The starting design was a 121-residue nanobody (VHH) directed at a bacterial enzyme, 3-[(3aS,4S,7aS)-7a-methyl-1,5-dioxo-octahydro-1H-inden-4-yl]propanoyl:CoA ligase, of which the target sequence may cover only one domain. All structures and binding outcomes here were computed, and none came from an assay. Residues are numbered sequentially along each chain, not by an antibody scheme.

Target sequence: MIISGGENIYPAEVESVMLGHPDVAEAALIGVPDPEWGEVGRAIVVRRPGSALTEAELLAYLRSRLASYKVPKFVVFVEDLPKTGAGKIDRAMLRRCYGNQ

Starting nanobody: QVQLVESGGGLVQAGGSLRLSCAASGFTFSTNMMWWYRQAPGKEREWVAAIDSDGVEMWYADSVKGRFTISRDNAKNTVYLQMNSLKPEDTAVYYCNVNIMIGPSRAKRYWGQGTQVTVSA

The nanobody sat against a target helix and the neighbouring loop and strand. Met33 and Trp35 of CDR1 lay against the target's Cys97, with Trp35 also covering its Pro82 and Met93. In CDR2, Asp52 and Glu57 formed salt bridges with target Arg96, and Trp59 rested on target Met93 and Arg96. From the framework, Tyr37 hydrogen-bonded to target Asp80, Trp47 met target Pro82, Lys83 and Met93, and Asp62 touched target Gly85.

In CDR3, Asn99 hydrogen-bonded to target Tyr98, Met101 lay against target Val76, and Arg109 paired with target Asp80. Ser105 and Ala107 both made backbone hydrogen bonds with target Phe77. All mutations below were in the nanobody, and each variant was compared with the working design, the best one up to that point.

## Variant 1: positions 105, 108 and 109

For the variant with Ser105 to His, Lys108 to Ser and Arg109 to Gln, predicted binding was far weaker. It could not be placed reliably on the target. Neutral glutamine cannot keep the salt bridge to target Asp80, and histidine added bulk beside target Phe77, but the three CDR3 changes could not be separated.

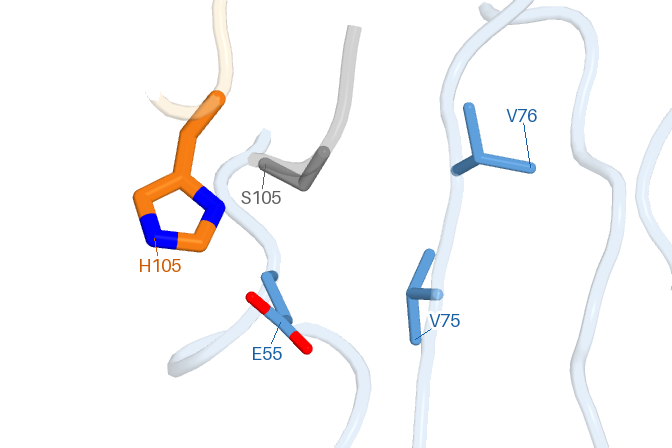
Ser105 to His, laid onto the earlier pose near target Glu55, Val75 and Val76, with the old side chain gray, the new one orange and target residues blue. In every panel, a dashed line is a polar contact in that particular model; a bond that most other predictions lack is treated as absent in the text.

## Variant 2: positions 35, 52 and 106

Trp35 to Tyr, Asp52 to Asn and Arg106 to Ile together gave a large predicted loss in affinity. No dependable complex emerged. Tyrosine offers less surface for target Pro82, Met93 and Cys97, and asparagine lacks the charge that paired with target Arg96; either may have mattered. Arg106 had only grazed target Val76 and Phe77.

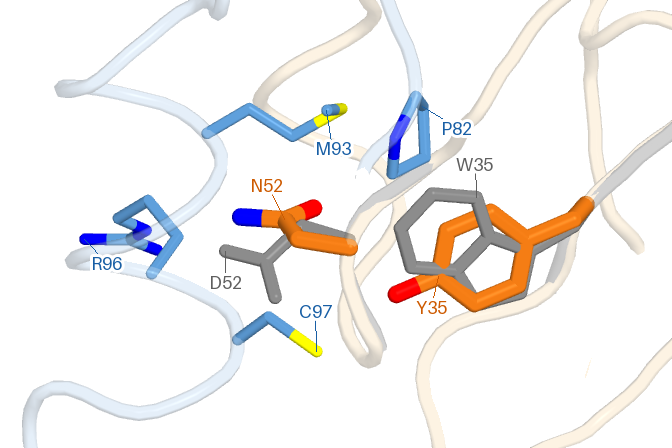
Trp35 to Tyr and Asp52 to Asn, laid onto the earlier pose beside target Pro82, Met93, Arg96 and Cys97.

## Variant 3: positions 52, 107 and 108

Asp52 to Met, Ala107 to Thr and Lys108 to Glu were expected to weaken binding greatly. The binding position became uncertain. Possible causes were the loss of Asp52's salt bridge to target Arg96, a branched side chain where Ala107 bonded to target Phe77, and a new negative charge near target Glu79.

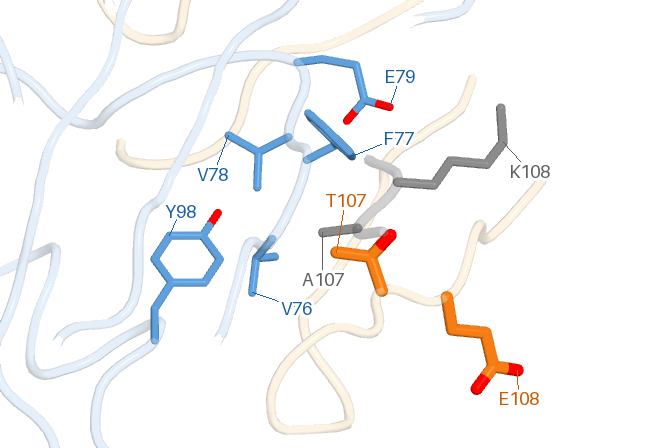
Ala107 to Thr and Lys108 to Glu, with target Val76, Phe77, Val78, Glu79 and Tyr98.

## Variant 4: positions 33, 57 and 109

With Met33 to Thr, Glu57 to Arg and Arg109 to Pro in place, modelled binding fell sharply. No trustworthy arrangement was found. Position 57 now carried the same charge as its former partner, target Arg96, and proline could not pair with target Asp80. Threonine also shortened the side chain facing target Cys97. The share of each was unknown.

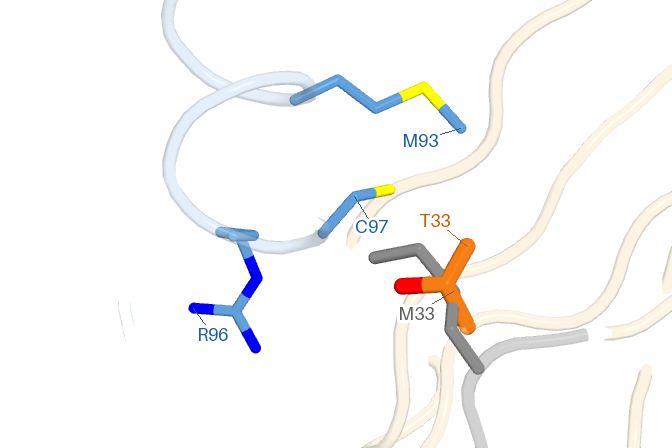
Met33 to Thr, with target Met93, Arg96 and Cys97.

## Variant 5: position 107

For the Ala107 to Ile variant, the interface was predicted to be much weaker. The nanobody had no well-defined position. Alanine's backbone had bonded to target Phe77, and the larger, branched isoleucine may not have fitted that close approach with the rest of this design unchanged.

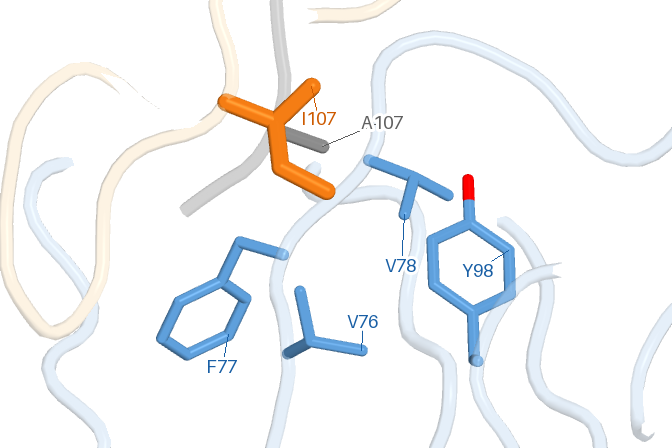
Ala107 to Ile, laid onto the earlier pose beside target Val76, Phe77, Val78 and Tyr98.

## Variant 6: position 108

Lys108 to Ile gave essentially no change in predicted affinity. Lysine had only brushed target Glu79, and isoleucine made no lasting contact, suggesting that the positive charge contributed little. The starting sequence remained the working design.

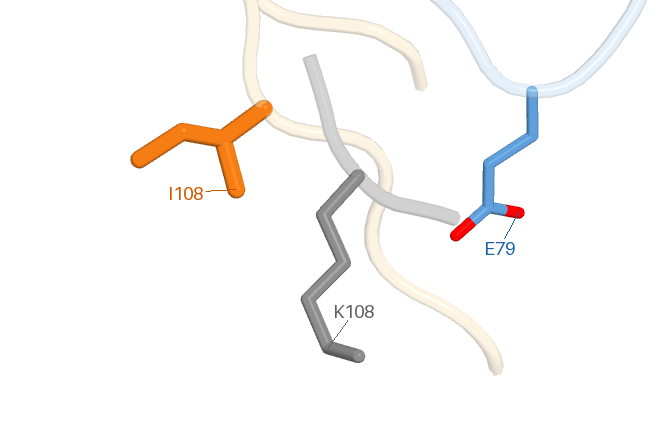
Lys108 to Ile, with target Glu79.

## Variant 7: positions 57, 107 and 109

Glu57 to Tyr, Ala107 to Met and Arg109 to His were expected to weaken binding severely. The complex could not be modelled with confidence. The mutations removed the charges that paired with target Arg96 and Asp80 and enlarged the residue beside target Phe77, so no single cause stood out.

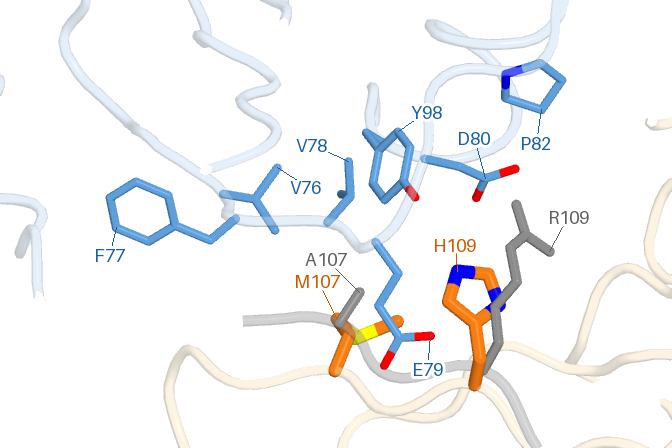
Ala107 to Met and Arg109 to His, laid onto the earlier pose along target Val76 to Asp80, Pro82 and Tyr98.

## Variant 8: position 54

With Asp54 to Thr in place, predicted binding rose, and this variant became the working design. Neither residue at this CDR2 position made steady contact with the target, so any effect was presumably indirect. The nanobody's Trp59 gained a contact with target Ala92. In this model, its Ser105 hydrogen-bonded to target Glu55, Ala107 lay against target Tyr98, and Met33 against target Met93.

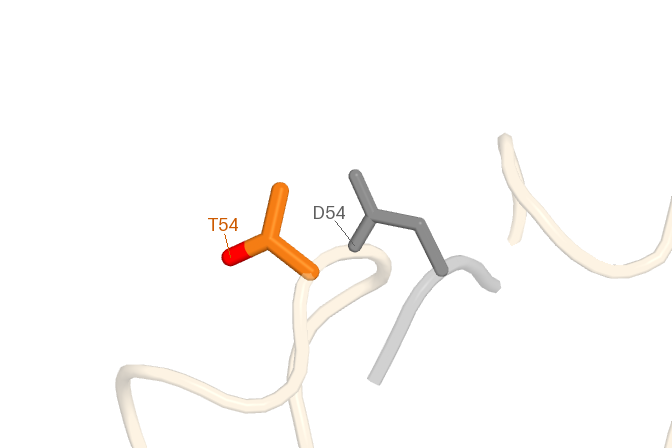
Asp54 to Thr, with no target residue close enough to be drawn.

## Variant 9: positions 52, 105 and 109

For the variant with Asp52 to Pro, Ser105 to Glu and Arg109 to Lys, computed binding was far poorer. Its placement was unresolved. Proline gave up the salt bridge to target Arg96, and glutamate may have been repelled by target Glu55, serine's former partner. Lysine kept the charge that suited target Asp80, though with a shorter reach.

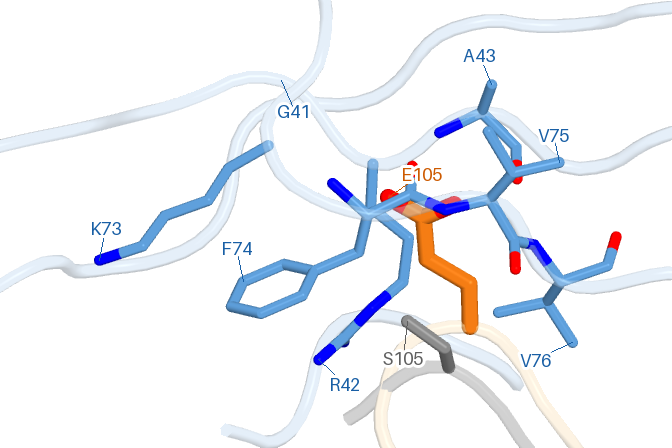
Ser105 to Glu, laid onto the earlier pose near target Gly41 to Ala43 and Lys73 to Val76.

## Variant 10: position 105

Ser105 to Phe brought a large loss in predicted affinity. No reliable binding position remained. Phenylalanine cannot replace the hydroxyl that bonded to target Glu55, and its ring may have crowded this turn of CDR3. A small polar residue appeared to suit the site better.

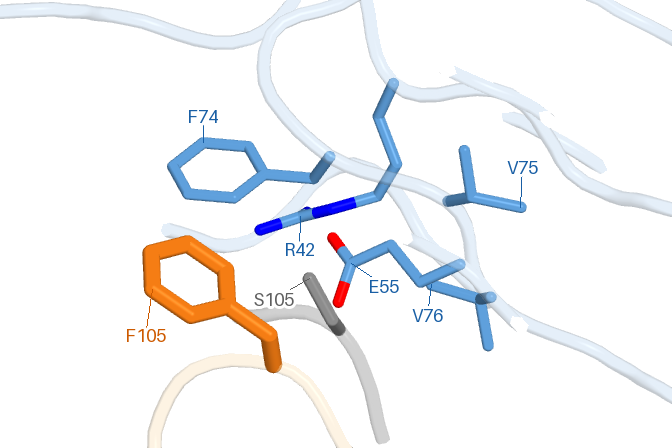
Ser105 to Phe, laid onto the earlier pose near target Arg42, Glu55, Phe74, Val75 and Val76.

## Variant 11: position 107

Ala107 to Ile, now combined with Thr54, was expected to weaken binding greatly. As in variant 5, the complex was ill-defined. Alanine had fitted against target Tyr98, and the change in CDR2 apparently did not by itself make room for a larger residue.

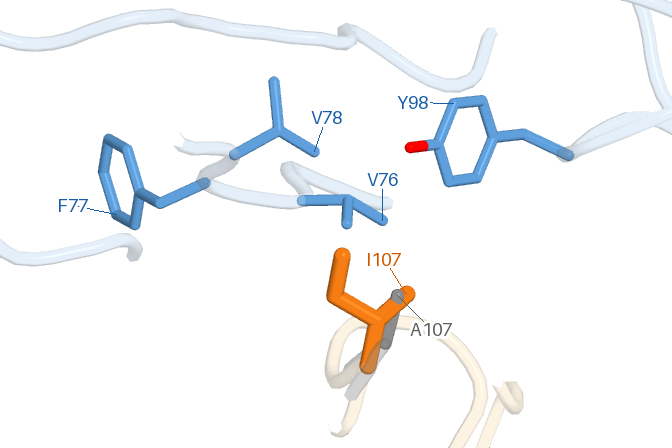
Ala107 to Ile, with target Val76, Phe77, Val78 and Tyr98.

## Variant 12: position 104

With Pro104 to Met in place, modelled binding fell. Proline had rested on target Phe74 and hydrogen-bonded through its backbone to target Arg42, whereas methionine only skimmed target Arg42, Val75, Val76 and Gln101. The nanobody also lost contacts from Asn99, Met101 and Ser105, including the bond to target Glu55, although its Trp47 and Trp59 gained some. Proline's rigid ring probably helped hold CDR3 in shape.

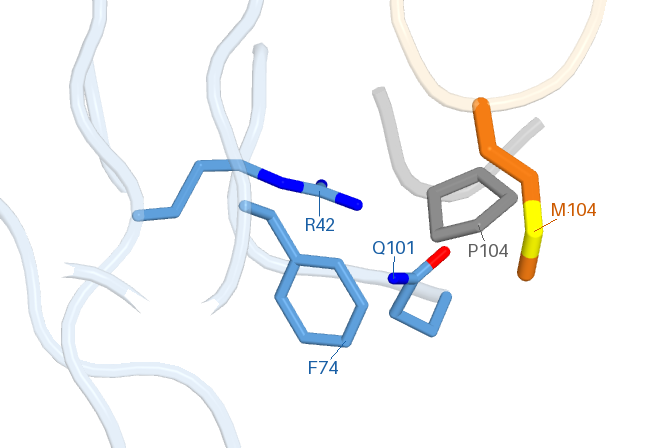
Pro104 to Met, with target Arg42, Phe74 and Gln101.

## Variant 13: position 33

For the Met33 to Ala variant, the predicted interface was far weaker. Alanine touched target Cys97, whereas methionine had reached target Met93. The nanobody's Trp35 gained target Tyr98 and its Tyr37 bonded to target Asp80, but Trp59, Asn99 and Met101 lost contact with target Ala92, Cys97 and Tyr98, respectively. The smaller side chain seemed to shift the interface, though this exchange did not clearly explain so large a drop.

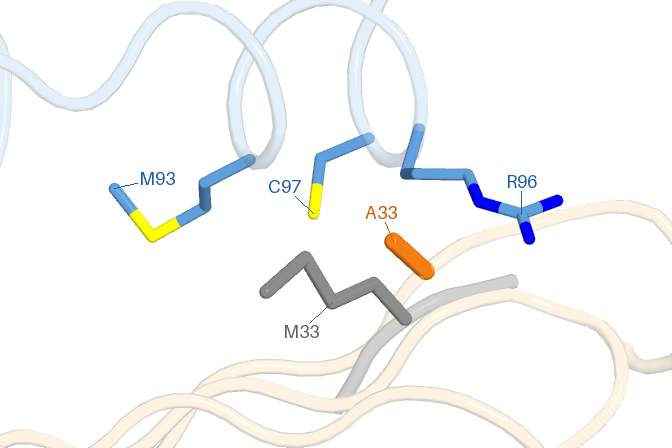
Met33 to Ala, with target Met93, Arg96 and Cys97.

## Variant 14: positions 33, 107 and 108

Met33 to Ala, Ala107 to Ile and Lys108 to Ile together gave a large gain in predicted affinity, and this variant became the working design. Ala33 touched target Cys97 in place of Met93, Ile107 met target Val76 where alanine had met Tyr98, and position 108 still had no steady contact. The nanobody's Trp35 and Tyr37 gained the same contacts as in variant 13, while Trp59 lost target Asp90 and Ala92, and Asn99 lost target Cys97.

Separately, the first two mutations had been strongly unfavorable and the third neutral in the starting design, so the gain belonged to the combination. One possibility is that shrinking position 33 let the nanobody settle differently, allowing Ile107 a hydrophobic contact with the target strand. The role of Ile108 was unresolved.

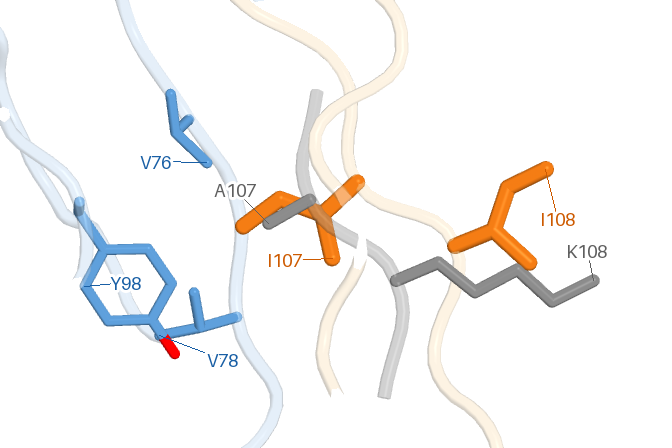
Ala107 to Ile and Lys108 to Ile, with target Val76, Val78 and Tyr98.

## Variant 15: position 109

Arg109 to His was expected to leave binding about as it was, and was not carried forward. Arginine had formed salt bridges with target Glu79 and Asp80; histidine simply lay against target Val78 and Glu79. New contacts from the nanobody's Asn99 to target Tyr98, and a hydrogen bond from its Trp111 to target Glu79, may have compensated.

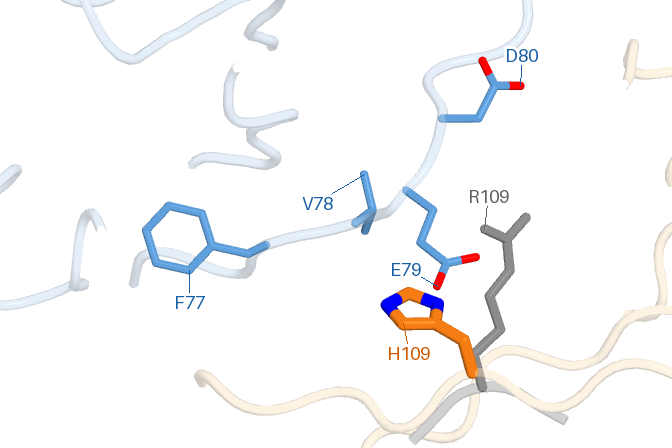
Arg109 to His, with target Phe77, Val78, Glu79 and Asp80.

## Variant 16: positions 52, 101 and 105

With Asp52 to Asn, Met101 to Ser and Ser105 to Pro in place, predicted binding dropped steeply. No consistent complex was obtained. The mutations removed the charge facing target Arg96, the long side chain against target Tyr98 and Gln101, and the hydroxyl bonded to target Glu55. Any of these could have contributed.

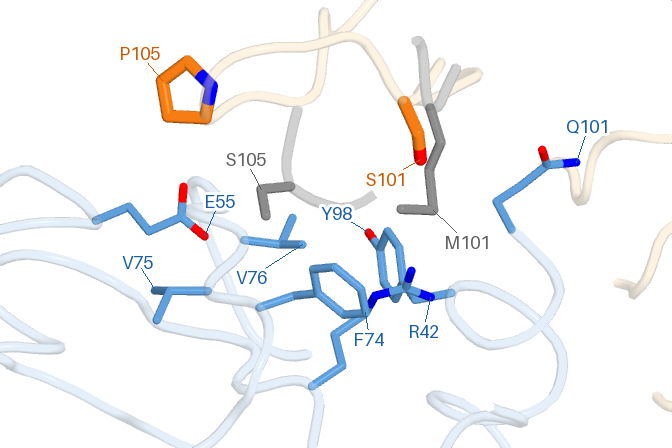
Met101 to Ser and Ser105 to Pro, laid onto the earlier pose near target Arg42, Glu55, Phe74 to Val76, Tyr98 and Gln101.

## Variant 17: positions 35, 105 and 107

For the variant with Trp35 to Leu, Ser105 to Gly and Ile107 to Leu, computed binding was much weaker. Its position on the target was uncertain. Leucine was probably too small to span target Pro82, Met93, Cys97 and Tyr98 as tryptophan had. However, glycine also gave up the bond to target Glu55, and Leu107 presented a different shape to target Val76.

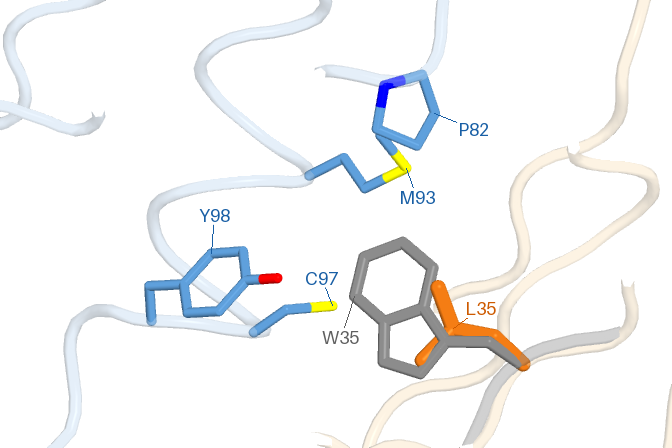
Trp35 to Leu, laid onto the earlier pose beside target Pro82, Met93, Cys97 and Tyr98.

## Variant 18: positions 33, 35 and 57

Ala33 to Leu, Trp35 to Ile and Glu57 to Tyr produced a large predicted loss in affinity. Leu33 extended from target Cys97 to Met93 and Arg96, and Tyr57 lay against target Arg96 as glutamate had. Ile35, however, kept none of tryptophan's contacts. That vacancy was a plausible cause, though not isolated, and new contacts from the nanobody's Ala50 and Asp62 to target Met93 and Gly85 did not offset the loss.

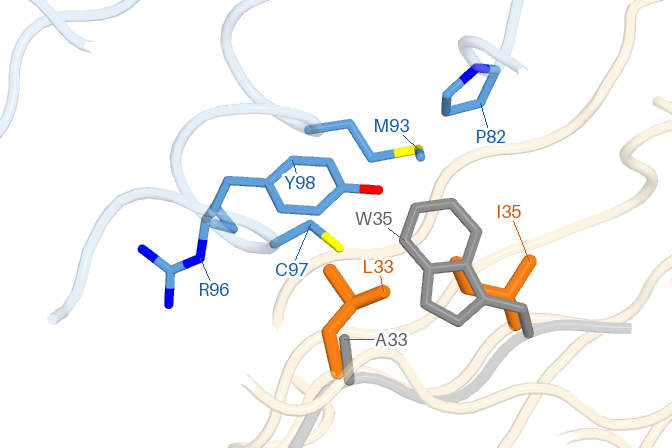
Trp35 to Ile and Ala33 to Leu, with target Pro82, Met93, Arg96, Cys97 and Tyr98.

## The final design and the target's preferences

The best design was variant 14, carrying Met33 to Ala, Asp54 to Thr, Ala107 to Ile and Lys108 to Ile. It was predicted to bind far better than the start, and its interface was modelled with confidence.

Final nanobody: QVQLVESGGGLVQAGGSLRLSCAASGFTFSTNAMWWYRQAPGKEREWVAAIDSTGVEMWYADSVKGRFTISRDNAKNTVYLQMNSLKPEDTAVYYCNVNIMIGPSRIIRYWGQGTQVTVSA

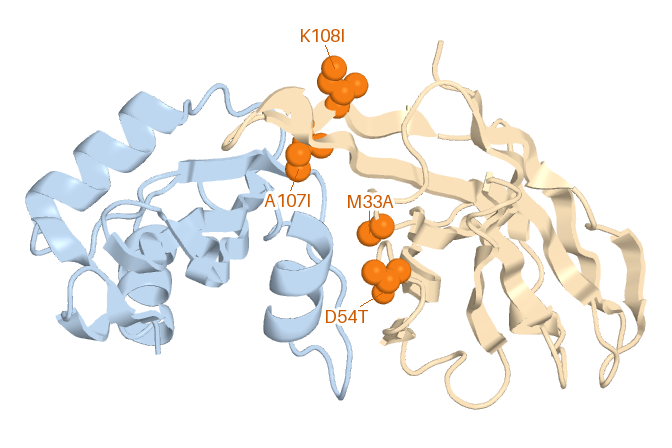
The final complex, with the target pale blue, the nanobody pale orange and the side chains that differ from the start shown as orange spheres.

The predictions favored broad aromatic side chains over the target's helix and adjoining loop: Trp35 against target Pro82, Met93, Cys97 and Tyr98, flanked by the nanobody's Trp47 and Trp59. They also favored an acidic Asp52 opposite target Arg96, with Glu57 alongside. Every variant that replaced Trp35, Asp52 or Glu57 fared far worse, though always with other mutations present. The nanobody's Tyr37, Asp62 and Asn99, never varied, supplied hydrogen bonds to target Asp80, the Gly85 and Ala86 backbone, and Tyr98, respectively.

In CDR3, the predictions favored a rigid Pro104 against target Phe74 and a small polar Ser105 facing target Glu55. Position 108 tolerated isoleucine, position 109 accepted arginine or histidine in the final design, and threonine was preferred to aspartate at position 54, away from the target. A small Ala33 and a hydrophobic Ile107 were favored only in combination, with Ile108 present. The changes the predictions argued against were shrinking Trp35, removing the acid at 52, replacing Pro104, adding bulk at 105, and introducing Ala33 or Ile107 alone.